# An antibody Fv against a DUF3237 domain-containing protein

The starting design was an antibody Fv that lay across the strands and adjoining loops of a DUF3237 domain-containing protein from Nitrososphaerota. All structures and binding outcomes here were computed, and none was measured in an assay.

Target: MGLGEKLFEEVGKITNFKVVKVHPLEGITTEISFASDVRGIGRFPSGKNLASGTMTRYPHGIIDATWQGTLTTENDEQFVWWSHEKGKVLQGGKINGLNIVTGFTNSQNLSWMNTLIIVVELAASVNSDEFCAVAYEWSEKDG

Starting design, numbered sequentially along each chain: VH: QVQLQESGPGLVKPSQTLSLTCSFSGFSLDIKGTAVGWIRQPSGKGLEWLAYIAWDGGKRYNPSLKSRLTISKDTSKNQVSLKITSVTAADTAVYFCARAGPDEFEYWGQGTLVTVSS VL: DIQMTQSTSSLSASVGDRVTITCRASQRILLRLAWYQQKPGKAVKLLIYYAMMLESGVPSRFSGSGSGTDYTLTISSLQQEDFATYFCQQFKSLPLTFGQGTKLEIK

The predicted pose of the binder on its target:
Amino acid sequence: MGLGEKLFEEVGKITNFKVVKVHPLEGITTEISFASDVRGIGRFPSGKNLASGTMTRYPHGIIDATWQGTLTTENDEQFVWWSHEKGKVLQGGKINGLNIVTGFTNSQNLSWMNTLIIVVELAASVNSDEFCAVAYEWSEKDG
Amino acid sequence: QVQLQESGPGLVKPSQTLSLTCSFSGFSLDIKGTAVGWIRQPSGKGLEWLAYIAWDGGKRYNPSLKSRLTISKDTSKNQVSLKITSVTAADTAVYFCARAGPDEFEYWGQGTLVTVSS
Amino acid sequence: DIQMTQSTSSLSASVGDRVTITCRASQRILLRLAWYQQKPGKAVKLLIYYAMMLESGVPSRFSGSGSGTDYTLTISSLQQEDFATYFCQQFKSLPLTFGQGTKLEIK
Repeated sequence: MGLGEKLFEEVGKITNFKVVKVHPLEGITTEISFASDVRGIGRFPSGKNLASGTMTRYPHGIIDATWQGTLTTENDEQFVWWSHEKGKVLQGGKINGLNIVTGFTNSQNLSWMNTLIIVVELAASVNSDEFCAVAYEWSEKDG
Repeated sequence: QVQLQESGPGLVKPSQTLSLTCSFSGFSLDIKGTAVGWIRQPSGKGLEWLAYIAWDGGKRYNPSLKSRLTISKDTSKNQVSLKITSVTAADTAVYFCARAGPDEFEYWGQGTLVTVSS
Repeated sequence: DIQMTQSTSSLSASVGDRVTITCRASQRILLRLAWYQQKPGKAVKLLIYYAMMLESGVPSRFSGSGSGTDYTLTISSLQQEDFATYFCQQFKSLPLTFGQGTKLEIK
């Protein structure tokens, strides 16, 4: 099992940020909303995401997050999705994260997406409201 | 695995048309989100984007050169061609082709030197 | 047109040094920036895309950062093979434009 084809590239912006819990040993938990542009590759559609999630940054720089959102394609189709993230805060406040994403659509044209397991590599910064990502299909390797 | 190779005339006289061909392997220009572009670099100078052509046949040109440029593709041969009309000494440069997809130039050829001289 | 400026045209450093190369856009480019490495006689190599994403096969000593108009490429511990010319490029809007380049030389 491993990373397959690149599905999309994404750039986004945090639209709302709210600290909801602060603890010196358990970290800082925030609720976050974002909007992003998705540039699809191959069969994956291009469109716009609207999403929200809950992110905990631990004192040692580990990040746990859960996200949910909807991708509205250029053909006005909907793909709703959910993800779990593990990430790290690196030197200079850079954040690298990995998301496992699954979702659902009623669109017949996009029904192939209902069985996708999507792996998203995310880069962000504690000093910026902008982030970027690249996504791959996780699939069984042939042979 | 992805490879691009430029070929061109080496030497072109002023006022003539420069024709360049990019031959590539390891990908098809039929895949949504891919493009092949041309970039040039005069000796000791920076890089200048010239044009690209996308999987859907969409073409984009640098506006400063648009009237002199023609880009085309032959998907069955995995080739992209660029023509530059009415060349002058200012067109002397190393010419690169590169795969873009969707937004950055991921893979570049080695470049081919074209000199415009009488 | 979006102008890309690399204010330092050449930079001298020794193997093992931490090196930072900067790039400024004439307007906000929203992370739509790539970094390239060029060596004489070799194909140009993509290092970083979307300002911060490391291209596959690029060593982890390379990193990118920045937002808005100001972006940097960092080499955390310079190796012999890293002496080259480095270019930034914006892909926010056409025409696609490059910085003038920063040549990294042996001190």

VL covered a largely nonpolar patch, with L31, Y50, M52 and M53 spread over target V11, A123, C132 and V134. Beside it, VL R28 and R32 formed salt bridges with target E130 and D37, respectively. CDR-H3 faced a charged region, where VH D103 paired with target R39, while VH E104 and E106 sat near the like charge of target E9. VH K32 made a backbone hydrogen bond with target G42.

## CDR-L2 and CDR-H3 around target E9 and I41

VL Y50→H outperformed the starting design in silico by a wide margin and became the running best. The smaller ring lay against target E9, V11 and C132, just as tyrosine had. Elsewhere, VL G68 gained a backbone hydrogen bond with target E130, and VL R32 came near the like charge of target R39. VL may have settled differently, but the contacts did not explain so large a gain.

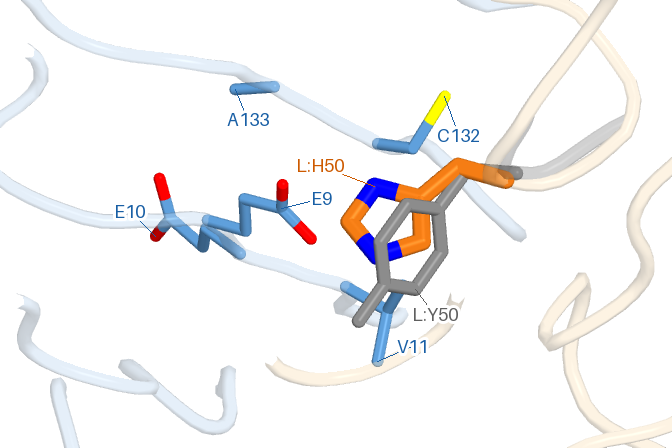
VL Y50→H beside target E9, V11 and C132, with the old side chain in gray, the new one in orange and target residues in blue. Here and below, any dashes link polar atoms that lie close in one sampled model; only those that persist from model to model count as bonds in the text.

VH G101→L gave a better predicted binder and was carried forward. Glycine had made no steady contact, whereas leucine reached target I41, and covering that nonpolar loop residue probably helped. VL H50 also gained a hydrogen bond to target E9, and the like-charge approaches of VH D103 to target E9 and VL R32 to target R39 disappeared.

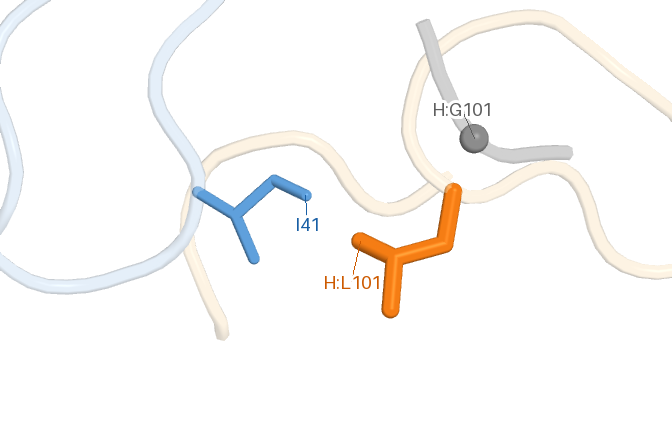
VH G101→L beside target I41.

The variant combining VH L101→K, VH D103→L and VL R28→H was far less likely to bind, by the model, and was dropped. In the running best, these residues had supplied the contact with target I41 and the salt bridges to target R39 and E130. The variant could not be placed reliably on the target, so its contacts were unknown and no single mutation could be blamed.

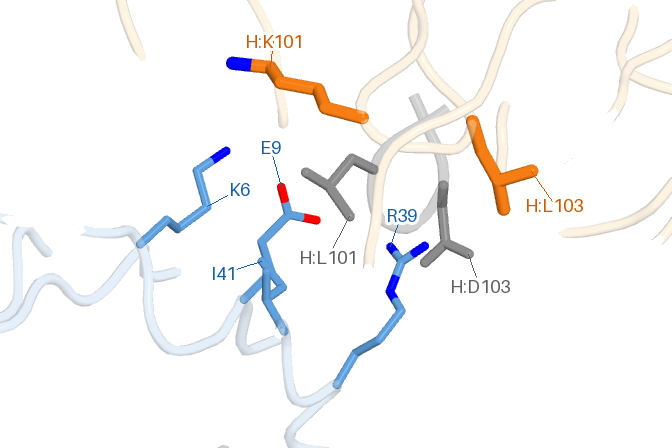
VH L101→K and D103→L with target K6, E9, R39 and I41.

With VH E104→Q, the modelled interface deteriorated, and glutamate stayed. Glutamate had formed a salt bridge with target K6 while lying near target E9. The neutral amide hydrogen-bonded to E9 instead, but VH E106 took over both the bridge and the unfavorable approach, so the repulsion may only have moved. VL M52 also lost a backbone hydrogen bond with target K94.

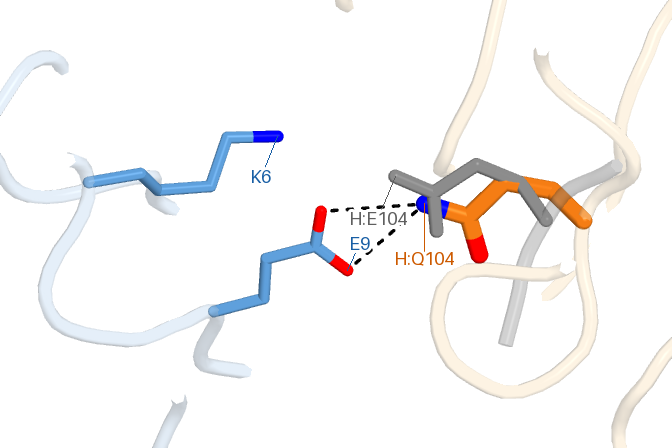
VH E104→Q with target K6 and E9.

Together, VH P102→N, VH D103→N and VL M52→L made a poorer predicted binder and were not kept. Proline had touched target E9, R39 and I41, of which asparagine retained only R39. VH N103 merely grazed that arginine, where aspartate had formed a salt bridge, and VH E104 lost its bridge to target K6. VL L52 preserved most of methionine's contacts but not target A124. The thinner CDR-H3 contact was a plausible cause, though the variant did not separate the mutations.

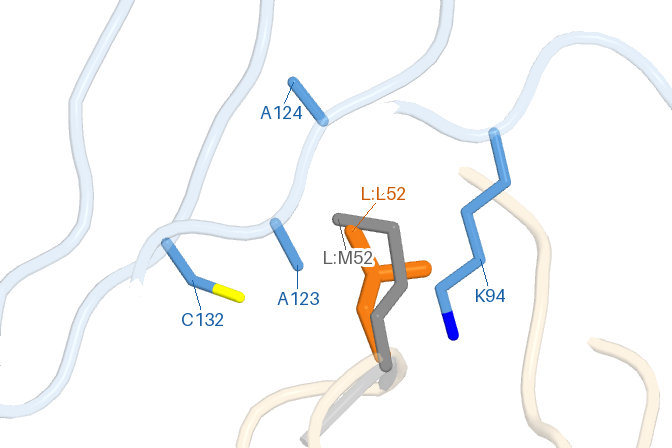
VL M52→L among target K94, A123, A124 and C132.

A variant carrying VH L101→F, VH D103→Y and VL M53→Y underperformed badly in silico and was set aside. Aromatic rings replaced the leucine at target I41, the aspartate paired with target R39, and the flexible methionine lying over target E121, C132 and V134. Crowding was conceivable, but the model gave no trustworthy arrangement of the complex in which to check it.

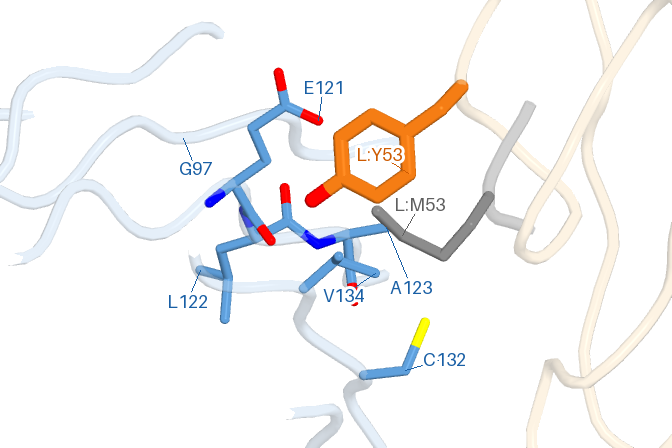
VL M53→Y among target E121, A123, C132 and V134.

## The strands bearing target E9, V11 and D37

VL R32→K left predicted binding about the same, so arginine remained. The salt bridge to target D37 disappeared, lysine only brushed target V11, and VL L31 lost its own contact with that valine. The lack of a penalty suggested that the bridge contributed little in this setting.

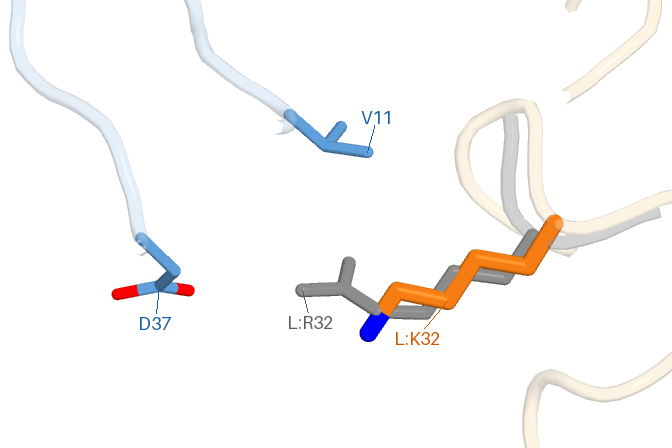
VL R32→K with target V11 and D37.

VH P102→N, VH E104→Y and VL H50→Y, made together, were expected to give a stronger binder, and all three entered the running best. VH N102 gave up proline's contact with target I41 but formed a hydrogen bond to target E9 and a backbone hydrogen bond with target R39. VH Y104 rested against E9 and hydrogen-bonded to it, replacing an acid that had sat near E9 while bridging to target K6. The restored VL Y50 kept histidine's hydrogen bond to E9, which tyrosine had lacked in the starting design.

Neutral donors now surrounded the target carboxylate, which apparently outweighed the lost salt bridges, including that of VH D103 to target R39. No mutation could be credited alone. VH N102 had also appeared in a poorer variant, and histidine had earlier beaten tyrosine at VL 50, so their value may have depended on their neighbors.

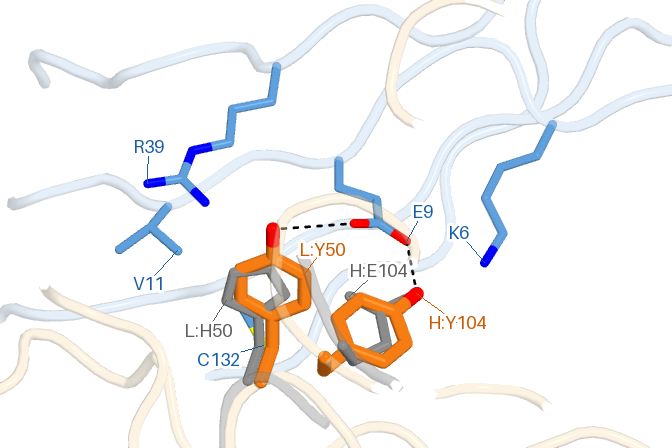
VL H50→Y and VH E104→Y with target K6, E9, V11, R39 and C132.

## CDR-L1 at target E130 and CDR-H3 at target R39 and I41

VL L31→I was a poorer predicted binder than the new running best and was not retained. Isoleucine kept leucine's contacts with target V11, E130 and F131 and added C132. However, VL R28 lost its salt bridge to target E130, and VL M53 exchanged target E121 for A133. Branching closer to the backbone may have nudged the surrounding loops out of position.

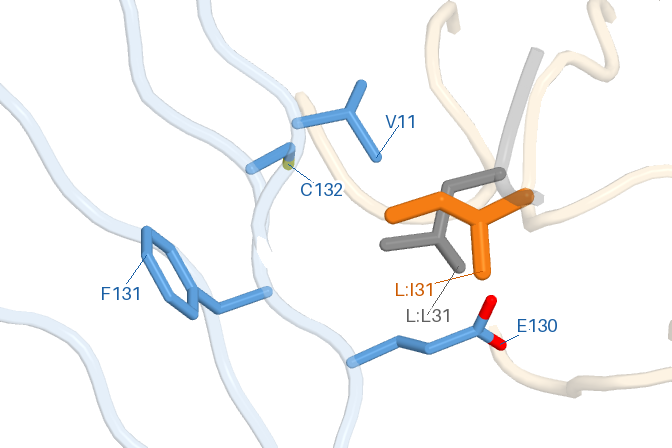
VL L31→I among target V11, E130, F131 and C132.

VH L101→M underperformed in silico, and leucine stayed. Both side chains lay against target I41 and nothing else changed, so the contacts did not account for the difference. One possibility was the greater cost of ordering a flexible methionine.

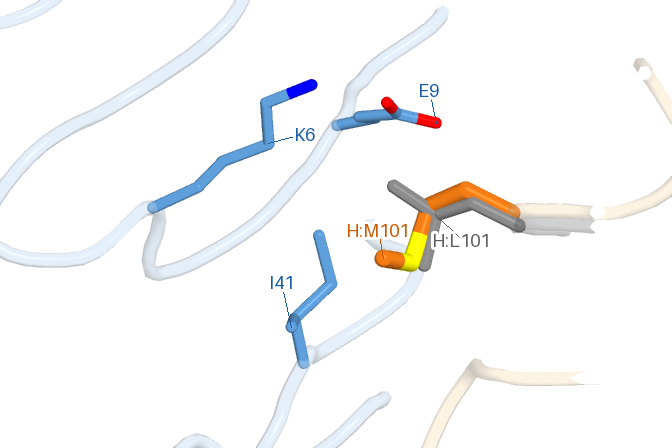
VH L101→M with target K6, E9 and I41.

After VL L30→S, the modelled interface was about as good as before, and the mutation was not adopted. Leucine had only skimmed target V11 and E130, while serine hydrogen-bonded to E130. Such a bond may gain little when it replaces similar bonds to water.

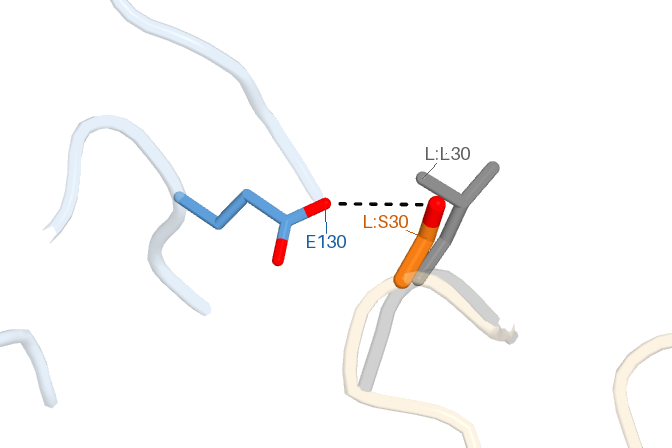
VL L30→S beside target E130.

VH N102→D was expected to be a much weaker binder and was rejected. Aspartate gained a salt bridge with target R39, but lost asparagine's backbone hydrogen bond there and its hydrogen bond to target E9. It also put a negative charge beside E9, and VL Y50 lost its bond to that glutamate. Since the two side chains are nearly the same shape, the likely cause was the exchange of a donor for a repelling charge.

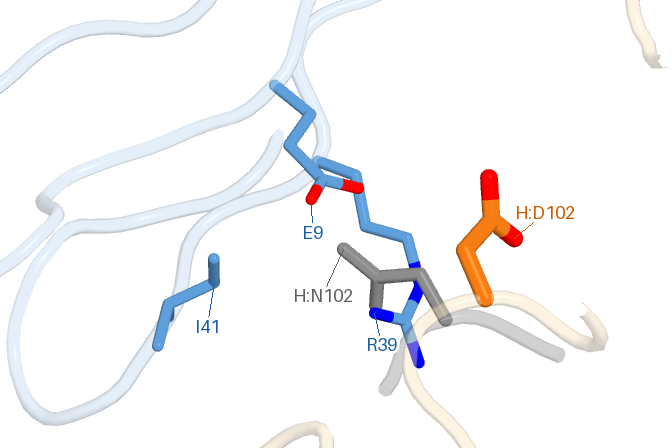
VH N102→D with target E9, R39 and I41.

## CDR-H1 and the VL loops

The combination of VH A35→G, VL L30→S and VL M52→L performed on a par with the running best in silico and was not carried forward. VH 35 had no steady contact with the target as either residue. VL S30 again hydrogen-bonded to target E130, and VL L52 kept methionine's contacts with target A123 and C132 while adding a backbone hydrogen bond with K94. These positions seemed tolerant, although opposing effects could have cancelled.

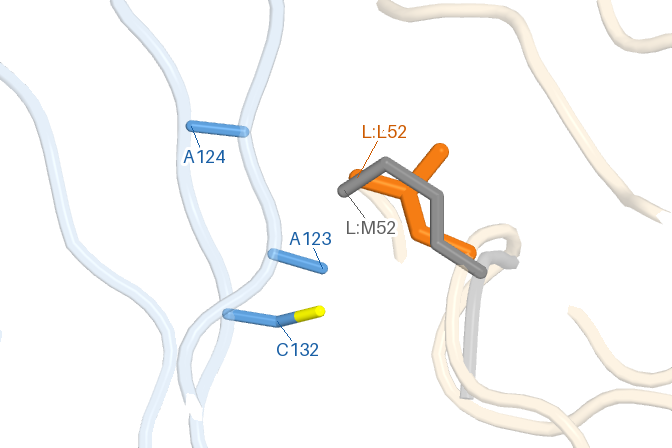
VL M52→L with target A123, A124 and C132.

With VL Y50→F, the modelled interface deteriorated sharply, and tyrosine was kept. The ring still met target E9, V11 and C132, but without its hydroxyl it could not hydrogen-bond to E9. Neighboring VL Y49 also lost contact with target V134. This pointed to a need for a polar group on the ring, which both tyrosine and histidine could supply.

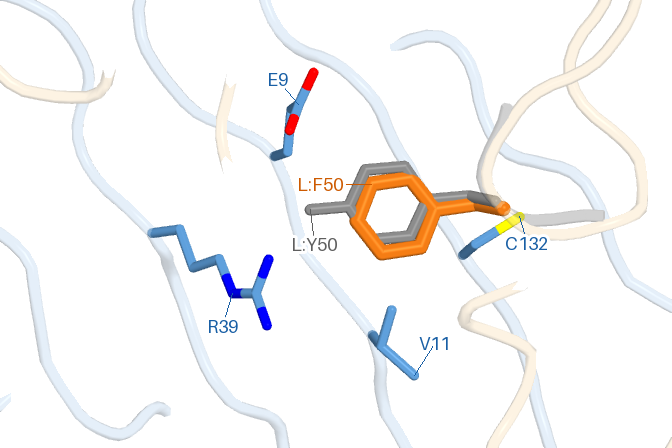
VL Y50→F among target E9, V11, R39 and C132.

VH I31→M was about as likely to bind as the running best, by the model, so isoleucine stayed. Methionine settled against target I41 and G42, which isoleucine had scarcely reached. The fuller contact with this loop brought no evident benefit.

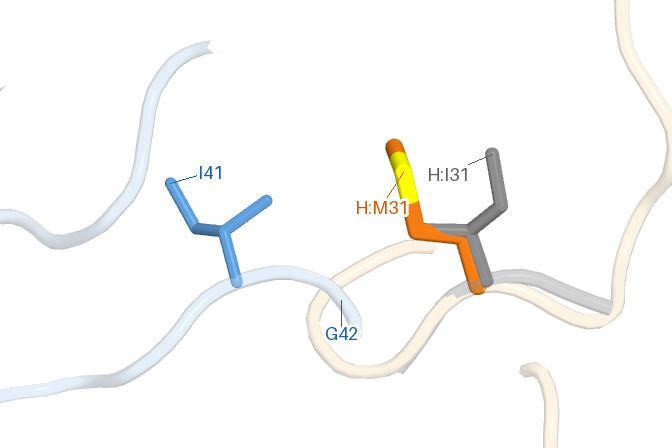
VH I31→M beside target I41 and G42.

## The whole interface

The best design overall carried VH G101→L, P102→N and E104→Y, with VL back at its starting sequence. It was a far better predicted binder than the start, and its interface was modelled with confidence.

Final design: VH: QVQLQESGPGLVKPSQTLSLTCSFSGFSLDIKGTAVGWIRQPSGKGLEWLAYIAWDGGKRYNPSLKSRLTISKDTSKNQVSLKITSVTAADTAVYFCARALNDYFEYWGQGTLVTVSS VL: DIQMTQSTSSLSASVGDRVTITCRASQRILLRLAWYQQKPGKAVKLLIYYAMMLESGVPSRFSGSGSGTDYTLTISSLQQEDFATYFCQQFKSLPLTFGQGTKLEIK

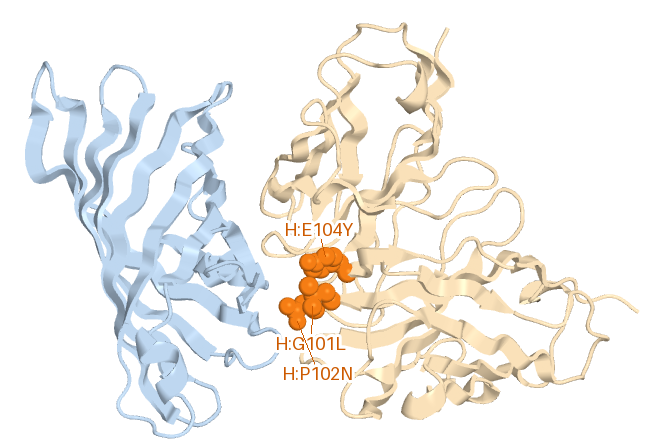
The final complex, with the target in pale blue, the binder in pale orange and side chains that differ from the start as orange spheres.

The predictions favored a binder that surrounded target E9 with neutral hydrogen-bond donors: asparagine at VH 102 and tyrosine at VH 104 and VL 50. Single mutations gave the clearest support to the VH N102 amide and the VL Y50 hydroxyl. Leucine was preferred to glycine or methionine at VH 101, against target I41, and to isoleucine at VL 31, against target V11 and F131. Nonpolar side chains at VL 52 and 53 covered the patch around target C132, and VL R28 paired with target E130, though none of these was varied alone. VL 30, VL 32 and VH 31 tolerated the replacements tried.

The changes to avoid, by the model, were an acid at VH 102, a ring without a donor at VL 50, and combinations that put charged or aromatic residues at VH 101 while replacing VH D103 and a VL contact. An added salt bridge or hydrogen bond was not enough in itself, and the predictions favored side chains that suited all their target neighbors, especially E9.